User: How does a nanobody grip a surface where oily side chains sit among charged ones? My target is a RelE/ParE family toxin from a type II toxin-antitoxin system in Bacteroidota.

Target: MELKIFWSQLAEDQLIDIFQAGVKIAKKIVTDIVDKTIDIDKNPKIGQTEELLKDRKQEFRYLVSSNYKIIYYINLETQRIVIANVFDTRQNPEKLSETK

Starting nanobody: QVQLQESGGGLVQPGGSLRLSCAASGTILSSNMMGWYRQAPGKERELVASILSSGFPFYAESVEGRFTISRDNVKNTLYLQMNSLKPEDTAMYYCRDINYGSWGQGTQVTVSS

Co-folded model of the target and the binder:
Amino acid sequence: MELKIFWSQLAEDQLIDIFQAGVKIAKKIVTDIVDKTIDIDKNPKIGQTEELLKDRKQEFRYLVSSNYKIIYYINLETQRIVIANVFDTRQNPEKLSETK
Amino acid sequence: QVQLQESGGGLVQPGGSLRLSCAASGTILSSNMMGWYRQAPGKERELVASILSSGFPFYAESVEGRFTISRDNVKNTLYLQMNSLKPEDTAMYYCRDINYGSWGQGTQVTVSS
């Protein structure tokens, strides 16, 4: 049984926004974020539990790359690791509520 | 099951060009996040370029402006156009279906005078 990594539209849009900032470091940030997710399918519990979303049924976890939390969860019904939010930690933490 | 097969590698002089292809079966590339990685001798694999499900491309700084990732949905094939090649681009190049974590077997690119 093999889990697929699935990027939500929010997460993809966030990658585009980071990349389009137009500075050289932004490009490295995007590639590092993508690379950080490579092995989640083989070790789904590698990320820390996201306590700010603990009331959600998904049981969100996160990995950190640069100033970003890569918020994900495991959807066993669809056999997916869902990358739900690439959250810039410099923002107000309350905006994590936009994670679907 | 997803299967990926790279081709198009070879020996080329600095400043030359190559076009890598990655034929996919068992998946539909147009709906997946795909990437090209490379691994030089004694180094870790590194992401060179990726393309989102929407078609938006990302590039590593070291190759931006020289490499172009694209896909052909009719042929279910991912491409990497590599221009202005440098000796430091010498590596085994791998296609990856990032959604499935699947890798191809690789194609060698050697840039040497």

Expert: It has to cover nonpolar patches on the target's helices and strand while leaving the nearby charges either water or a partner. All structures and binding effects discussed here are computed, not measured. Numbering runs sequentially along each chain, rather than by an antibody scheme. Each step builds on the baseline, the best design so far.

User: Can you help me understand how p.Leu52Asn affects recognition of the target?

Expert: Predicted recognition suffers. The substitution trades a hydrophobic side chain in the binder's CDR2 loop for a polar amide. Neither the start nor the variant has a reliable placement on the target, so contacts cannot explain the loss. The start remains the baseline.

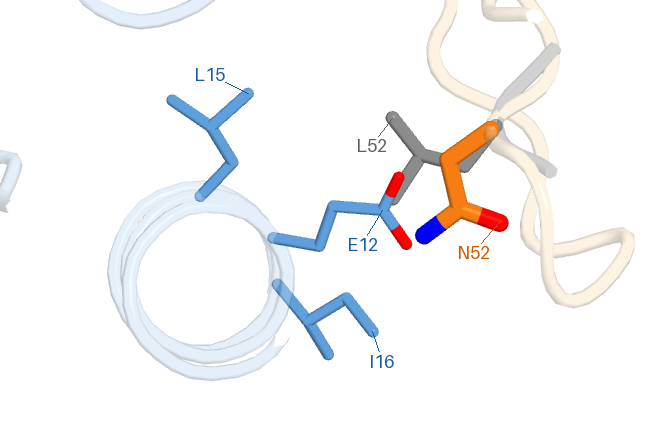
Binder p.Leu52Asn near target Glu12, Leu15 and Ile16, with the old side chain gray, the new one orange and target residues blue. The close-ups each come from a single predicted structure, whose polar contacts are dashed; some don't hold up in repeat predictions, and the text doesn't count them.

User: Is p.Leu52His/p.Asn99Gln/p.Tyr100Leu a weaker or stronger partner?

Expert: Weaker, the prediction suggests. CDR2 gains a polar ring, while CDR3 gets a longer amide and loses an aromatic side chain. The binding geometry stays uncertain, and no single substitution can be blamed. None is kept.

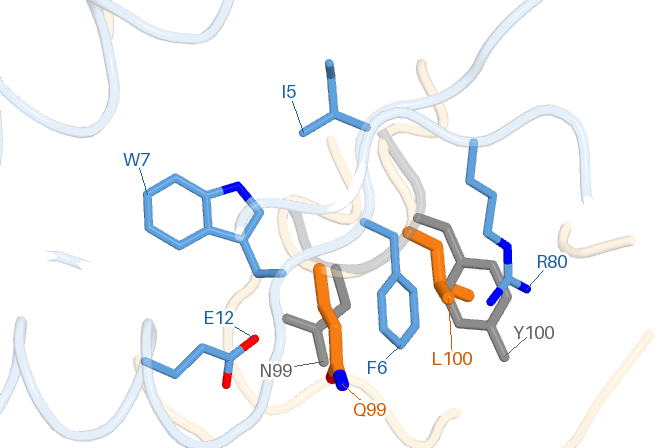
Binder p.Asn99Gln/p.Tyr100Leu near target Ile5, Phe6 and Trp7, with the old binder overlaid on the new pose.

User: Does p.Phe56Ser/p.Asn99Asp/p.Tyr100His do anything to binding at all?

Expert: Yes, it weakens predicted binding. It strips an aromatic ring from CDR2 and puts an acid and a histidine in CDR3. Losing nonpolar surface may matter, but without a trustworthy complex that is a guess. The baseline stays.

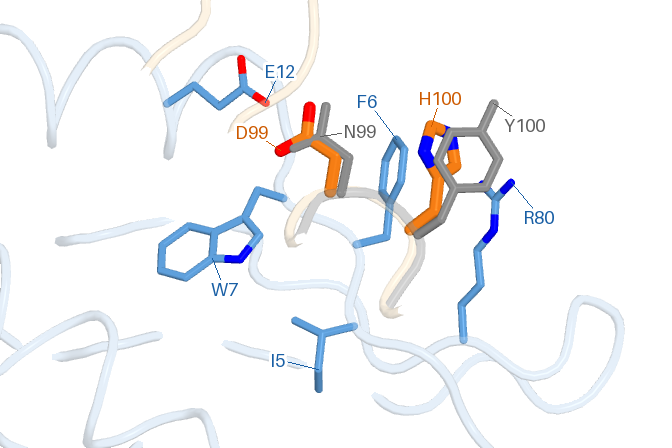
Binder p.Asn99Asp/p.Tyr100His near target Ile5, Phe6 and Trp7, with the old binder overlaid on the new pose.

User: Would p.Phe56Leu hurt how this binder sticks?

Expert: Yes, it's predicted to hurt. Leucine keeps this CDR2 position hydrophobic, so the ring's size or flatness may count, although neither design settles clearly enough to show why. Binder Phe56 stays.

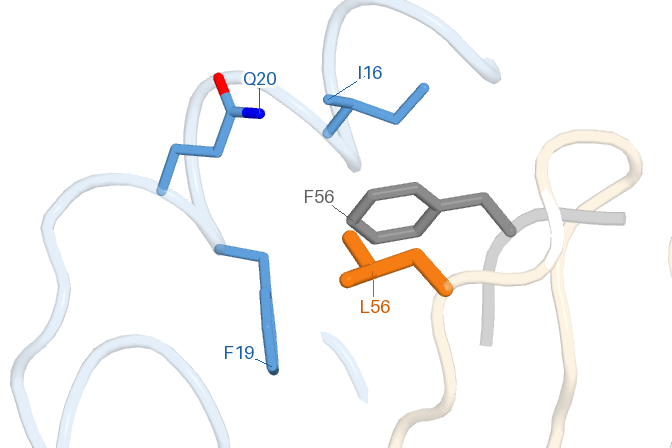
Binder p.Phe56Leu with target Ile16, Phe19 and Gln20.

User: Is binding lower or higher after p.Phe58Ile?

Expert: Higher, as modelled. Where the phenylalanine design has no dependable placement, this one docks with CDR2 Ile58 against target Phe19 and Val30. A compact, branched side chain plausibly fits this hydrophobic helical patch better than a ring. This becomes the baseline.

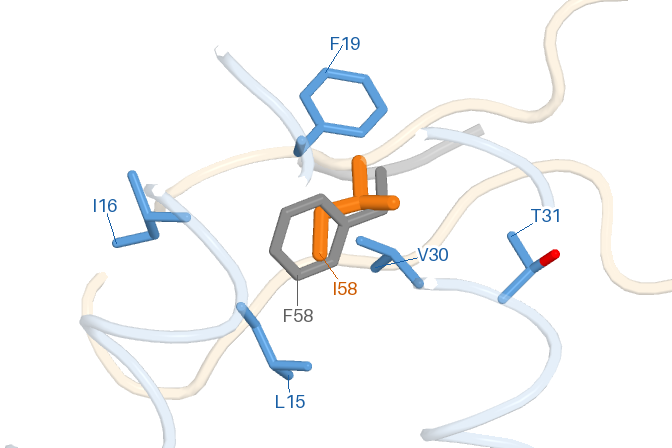
Binder p.Phe58Ile with target Leu15, Ile16, Phe19, Val30 and Thr31.

User: Could p.Asn99Thr/p.Gly101Ser cost the binder some grip?

Expert: No, the predicted grip tightens. In CDR3, Thr99 keeps the asparagine's backbone-to-backbone hydrogen bond with target Ile5 and adds packing against target Phe6. Ser101 hydrogen-bonds to target Asp41, where glycine has no lasting contact. Either gain could be responsible, and both substitutions carry forward.

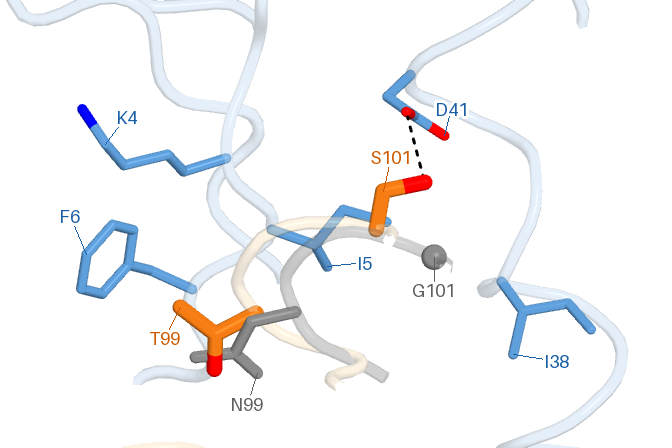
Binder p.Asn99Thr/p.Gly101Ser with target Ile5, Phe6 and Asp41.

User: What does p.Pro57Ile do to recognition?

Expert: Predicted recognition suffers badly. CDR2 Pro57 only grazes target Phe19, yet with isoleucine the binder loses its defined placement. Proline's rigid backbone may hold the neighbouring binder residues Phe56 and Ile58 in position. It stays.

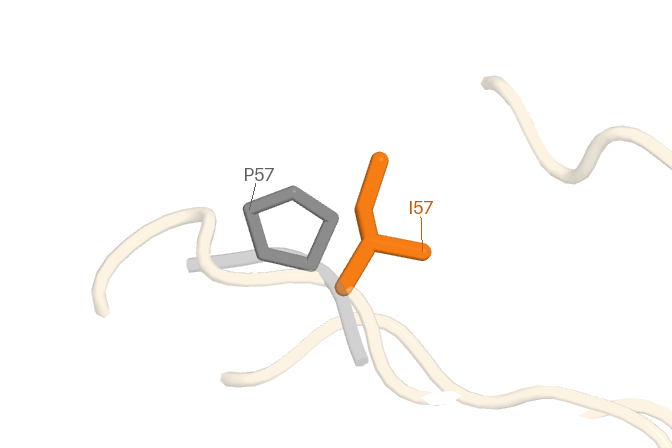
Binder p.Pro57Ile, with no target residue near enough to draw.

User: Does p.Ile58Tyr/p.Thr99Leu make a weaker or stronger partner?

Expert: Much weaker, by prediction. In the baseline, Ile58 rests on target Phe19 and Val30, and Thr99 engages target Ile5 and Phe6; the variant cannot be placed reliably. Tyrosine may be too bulky at 58, as phenylalanine seems to be, but leucine could also contribute. Both are dropped.

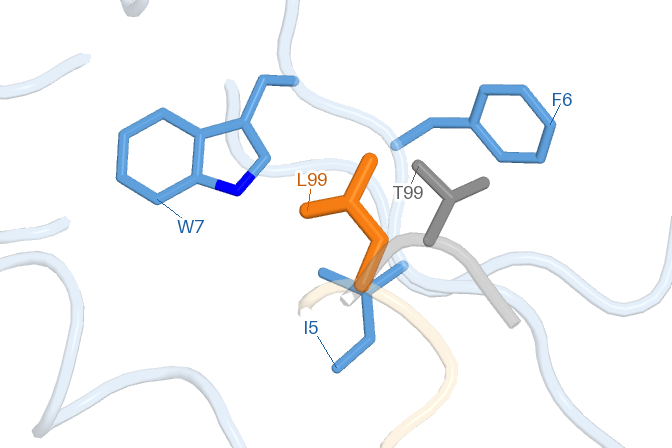
Binder p.Thr99Leu near target Ile5, Phe6 and Trp7, with the variant overlaid on the earlier design's pose.

User: Does p.Ser53Val change binding at all?

Expert: Yes, it greatly weakens computed binding. CDR2 Ser53 hydrogen-bonds to target Glu12 through both its backbone and its hydroxyl. Valine keeps only the backbone bond, so leaving the carboxylate short of a partner is a plausible cost in this design. The baseline is unchanged.

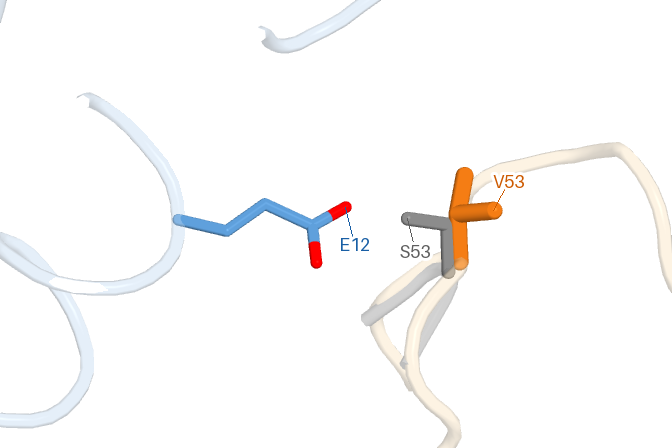
Binder p.Ser53Val with target Glu12.

User: Would p.Thr99Gly/p.Tyr100Met hurt how it sticks?

Expert: No, the prediction shows no real effect. Gly99 gives up packing on target Phe6 but retains the backbone bond to target Ile5, and Met100 lies against target Lys4 as tyrosine does. The backbone pairing may matter more here than the exact side chains. Neither substitution is adopted.

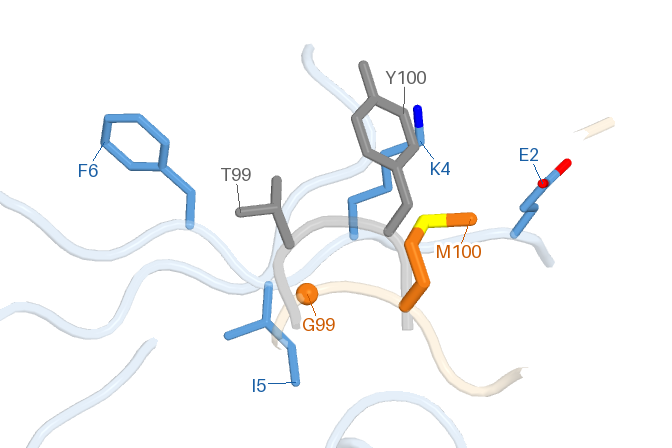
Binder p.Thr99Gly/p.Tyr100Met with target Glu2, Lys4, Ile5 and Phe6.

User: After p.Ser53Val/p.Tyr59Leu/p.Ile98Phe, is binding lower or higher?

Expert: Much higher, as predicted. CDR3 Ile98 only brushes target Ile5 and Val34, whereas Phe98 presses against target Val34 and Ile38, although binder Arg96 stops packing on that Ile38. In CDR2, Leu59, like the tyrosine, hardly reaches target Phe19, Lys27 and Thr31, and Val53 again loses the hydroxyl bond to target Glu12.

The ring filling a hydrophobic patch is the likeliest explanation, but no variant isolates it. All three enter the baseline, including a valine that is predicted to harm binding on its own.

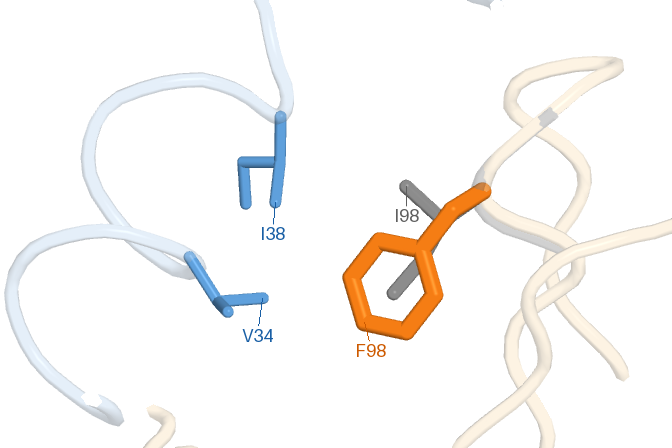
Binder p.Ile98Phe with target Val34 and Ile38.

User: Could p.Ile28Ser loosen the grip?

Expert: No, the modelled grip stays about the same. Neither side chain at this CDR1 position makes a persistent contact with the target, which probably explains the indifference. The baseline keeps Ile28.

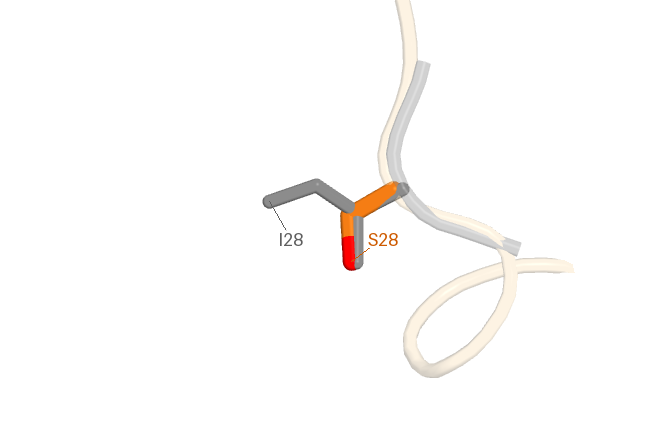
Binder p.Ile28Ser, with no target residue near enough to draw.

User: How does p.Ile28Ser/p.Tyr100Asp affect recognition?

Expert: Recognition is predicted to suffer greatly. Binder position 28 still has no stable contact. Asp100 replaces tyrosine's packing on target Lys4 with a salt bridge, but sits near the like charge of target Glu2. Elsewhere, binder Val53, Ile58 and Trp103 gain packing on target Glu12, Leu15 and Ile38, respectively, while binder Ser54 loses its backbone bond to Glu12.

Since p.Ile28Ser alone is neutral, aspartate is the likely culprit: repulsion and lost packing on the lysine may outweigh the salt bridge. Neither is kept.

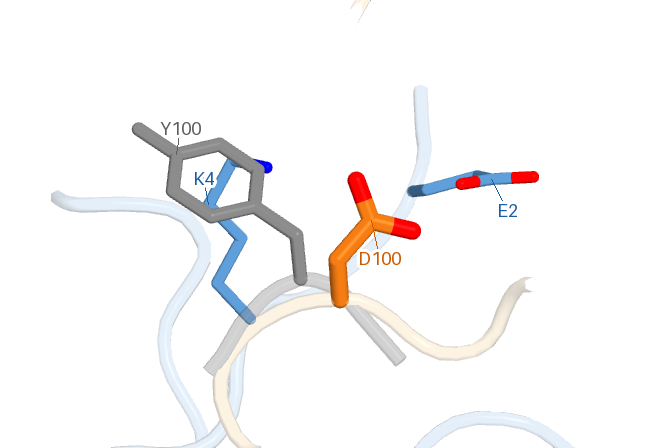
Binder p.Tyr100Asp with target Glu2 and Lys4.

User: Is the p.Met33Arg/p.Tyr100Ser variant a weaker or stronger partner?

Expert: Far weaker, it appears from the prediction. CDR1 Met33 nestles against target Trp7 and Val34, and binder Tyr100 against target Lys4; the variant has no convincing docked arrangement. Burying a charge on a nonpolar patch could be costly, as could shrinking residue 100, and the two cannot be separated. The baseline stands.

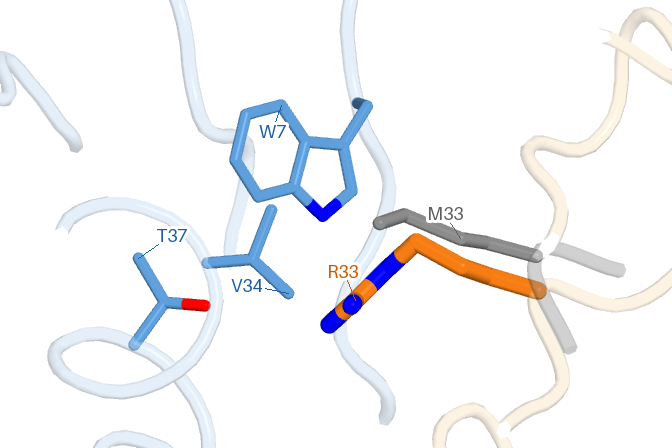
Binder p.Met33Arg with target Trp7, Val34 and Thr37.

User: Does p.Leu52Lys/p.Arg96Pro do anything to binding?

Expert: Yes, it sharply weakens expected binding. In the baseline, Leu52 lies against target Glu12 and Ile16, and CDR3 Arg96 hydrogen-bonds to the backbone of target Ile38. The variant's position is uncertain. Lysine may suit the isoleucine poorly despite the nearby acid, while proline cannot donate that bond and may distort the loop. Both are discarded.

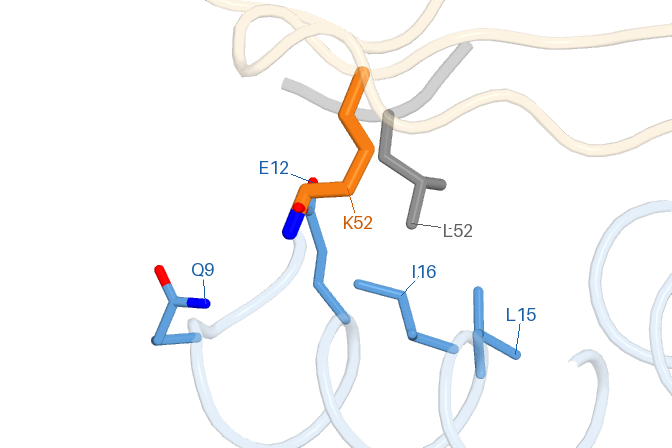
Binder p.Leu52Lys near target Gln9, Glu12, Leu15 and Ile16, with the variant overlaid on the earlier design's pose.

User: Would p.Ser54His/p.Phe56Ser/p.Thr99Phe hurt its hold on the target?

Expert: Yes, it's predicted to hurt a great deal. Three binder contact points change together: Ser54, bonded through its backbone to target Glu12; Phe56, covering target Ile16, Phe19 and Gln20; and Thr99, beside target Ile5 and Phe6. No reliable complex emerges. Losing the ring at 56 fits the earlier results there, though added bulk at 54 or 99 may also interfere. None carries forward.

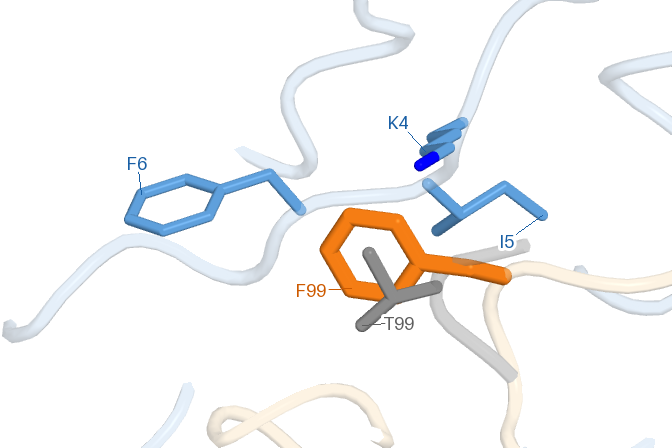
Binder p.Thr99Phe with target Lys4, Ile5 and Phe6.

User: Which design comes out best overall?

Expert: The one carrying p.Ser53Val/p.Phe58Ile/p.Tyr59Leu/p.Ile98Phe/p.Asn99Thr/p.Gly101Ser. It is predicted to bind far better than the start, with a confidently modelled interface.

Final nanobody: QVQLQESGGGLVQPGGSLRLSCAASGTILSSNMMGWYRQAPGKERELVASILVSGFPILAESVEGRFTISRDNVKNTLYLQMNSLKPEDTAMYYCRDFTYSSWGQGTQVTVSS

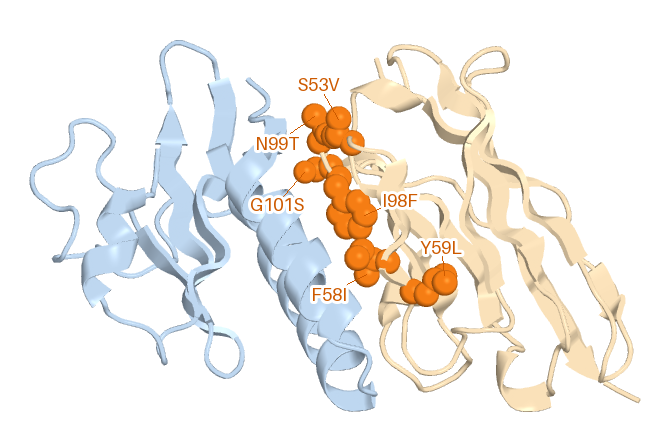
The whole final complex, with the target pale blue, the binder pale orange and side chains that differ from the start as orange spheres.

User: So what does this target want from a binder?

Expert: The predictions favor well-fitted hydrophobic side chains: Phe98 on target Val34 and Ile38, a compact Ile58 on target Phe19 and Val30, and an aromatic Phe56 across target Ile16, Phe19 and Gln20. Binder Leu52 and Met33 extend that surface, and Pro57 probably shapes CDR2.

They also favor polar anchors: the binder backbone at 53 and 54 bonding to target Glu12, a small residue at 99 pairing with the backbone of target Ile5, Ser101 reaching target Asp41, and Arg96 meeting the backbone of target Ile38. Binder position 100 suits tyrosine or methionine against target Lys4. The framework contributes too, though no step tests it: Tyr37 bonds to target Asp35, Leu47 covers target Thr31 and Val34, Glu61 lies along target Lys24 and Lys27, and Glu64 forms a salt bridge with that Lys27.

The predictions argue against a ring at binder position 58, losing the ring at 56 or the proline at 57, polar residues at 52, and an acid at 100. Arginine at 33, proline at 96 and bulk at 54 or 99 are suspect, but appear only alongside other substitutions. Val53 is best not copied by itself, since the only direct comparison favors serine there.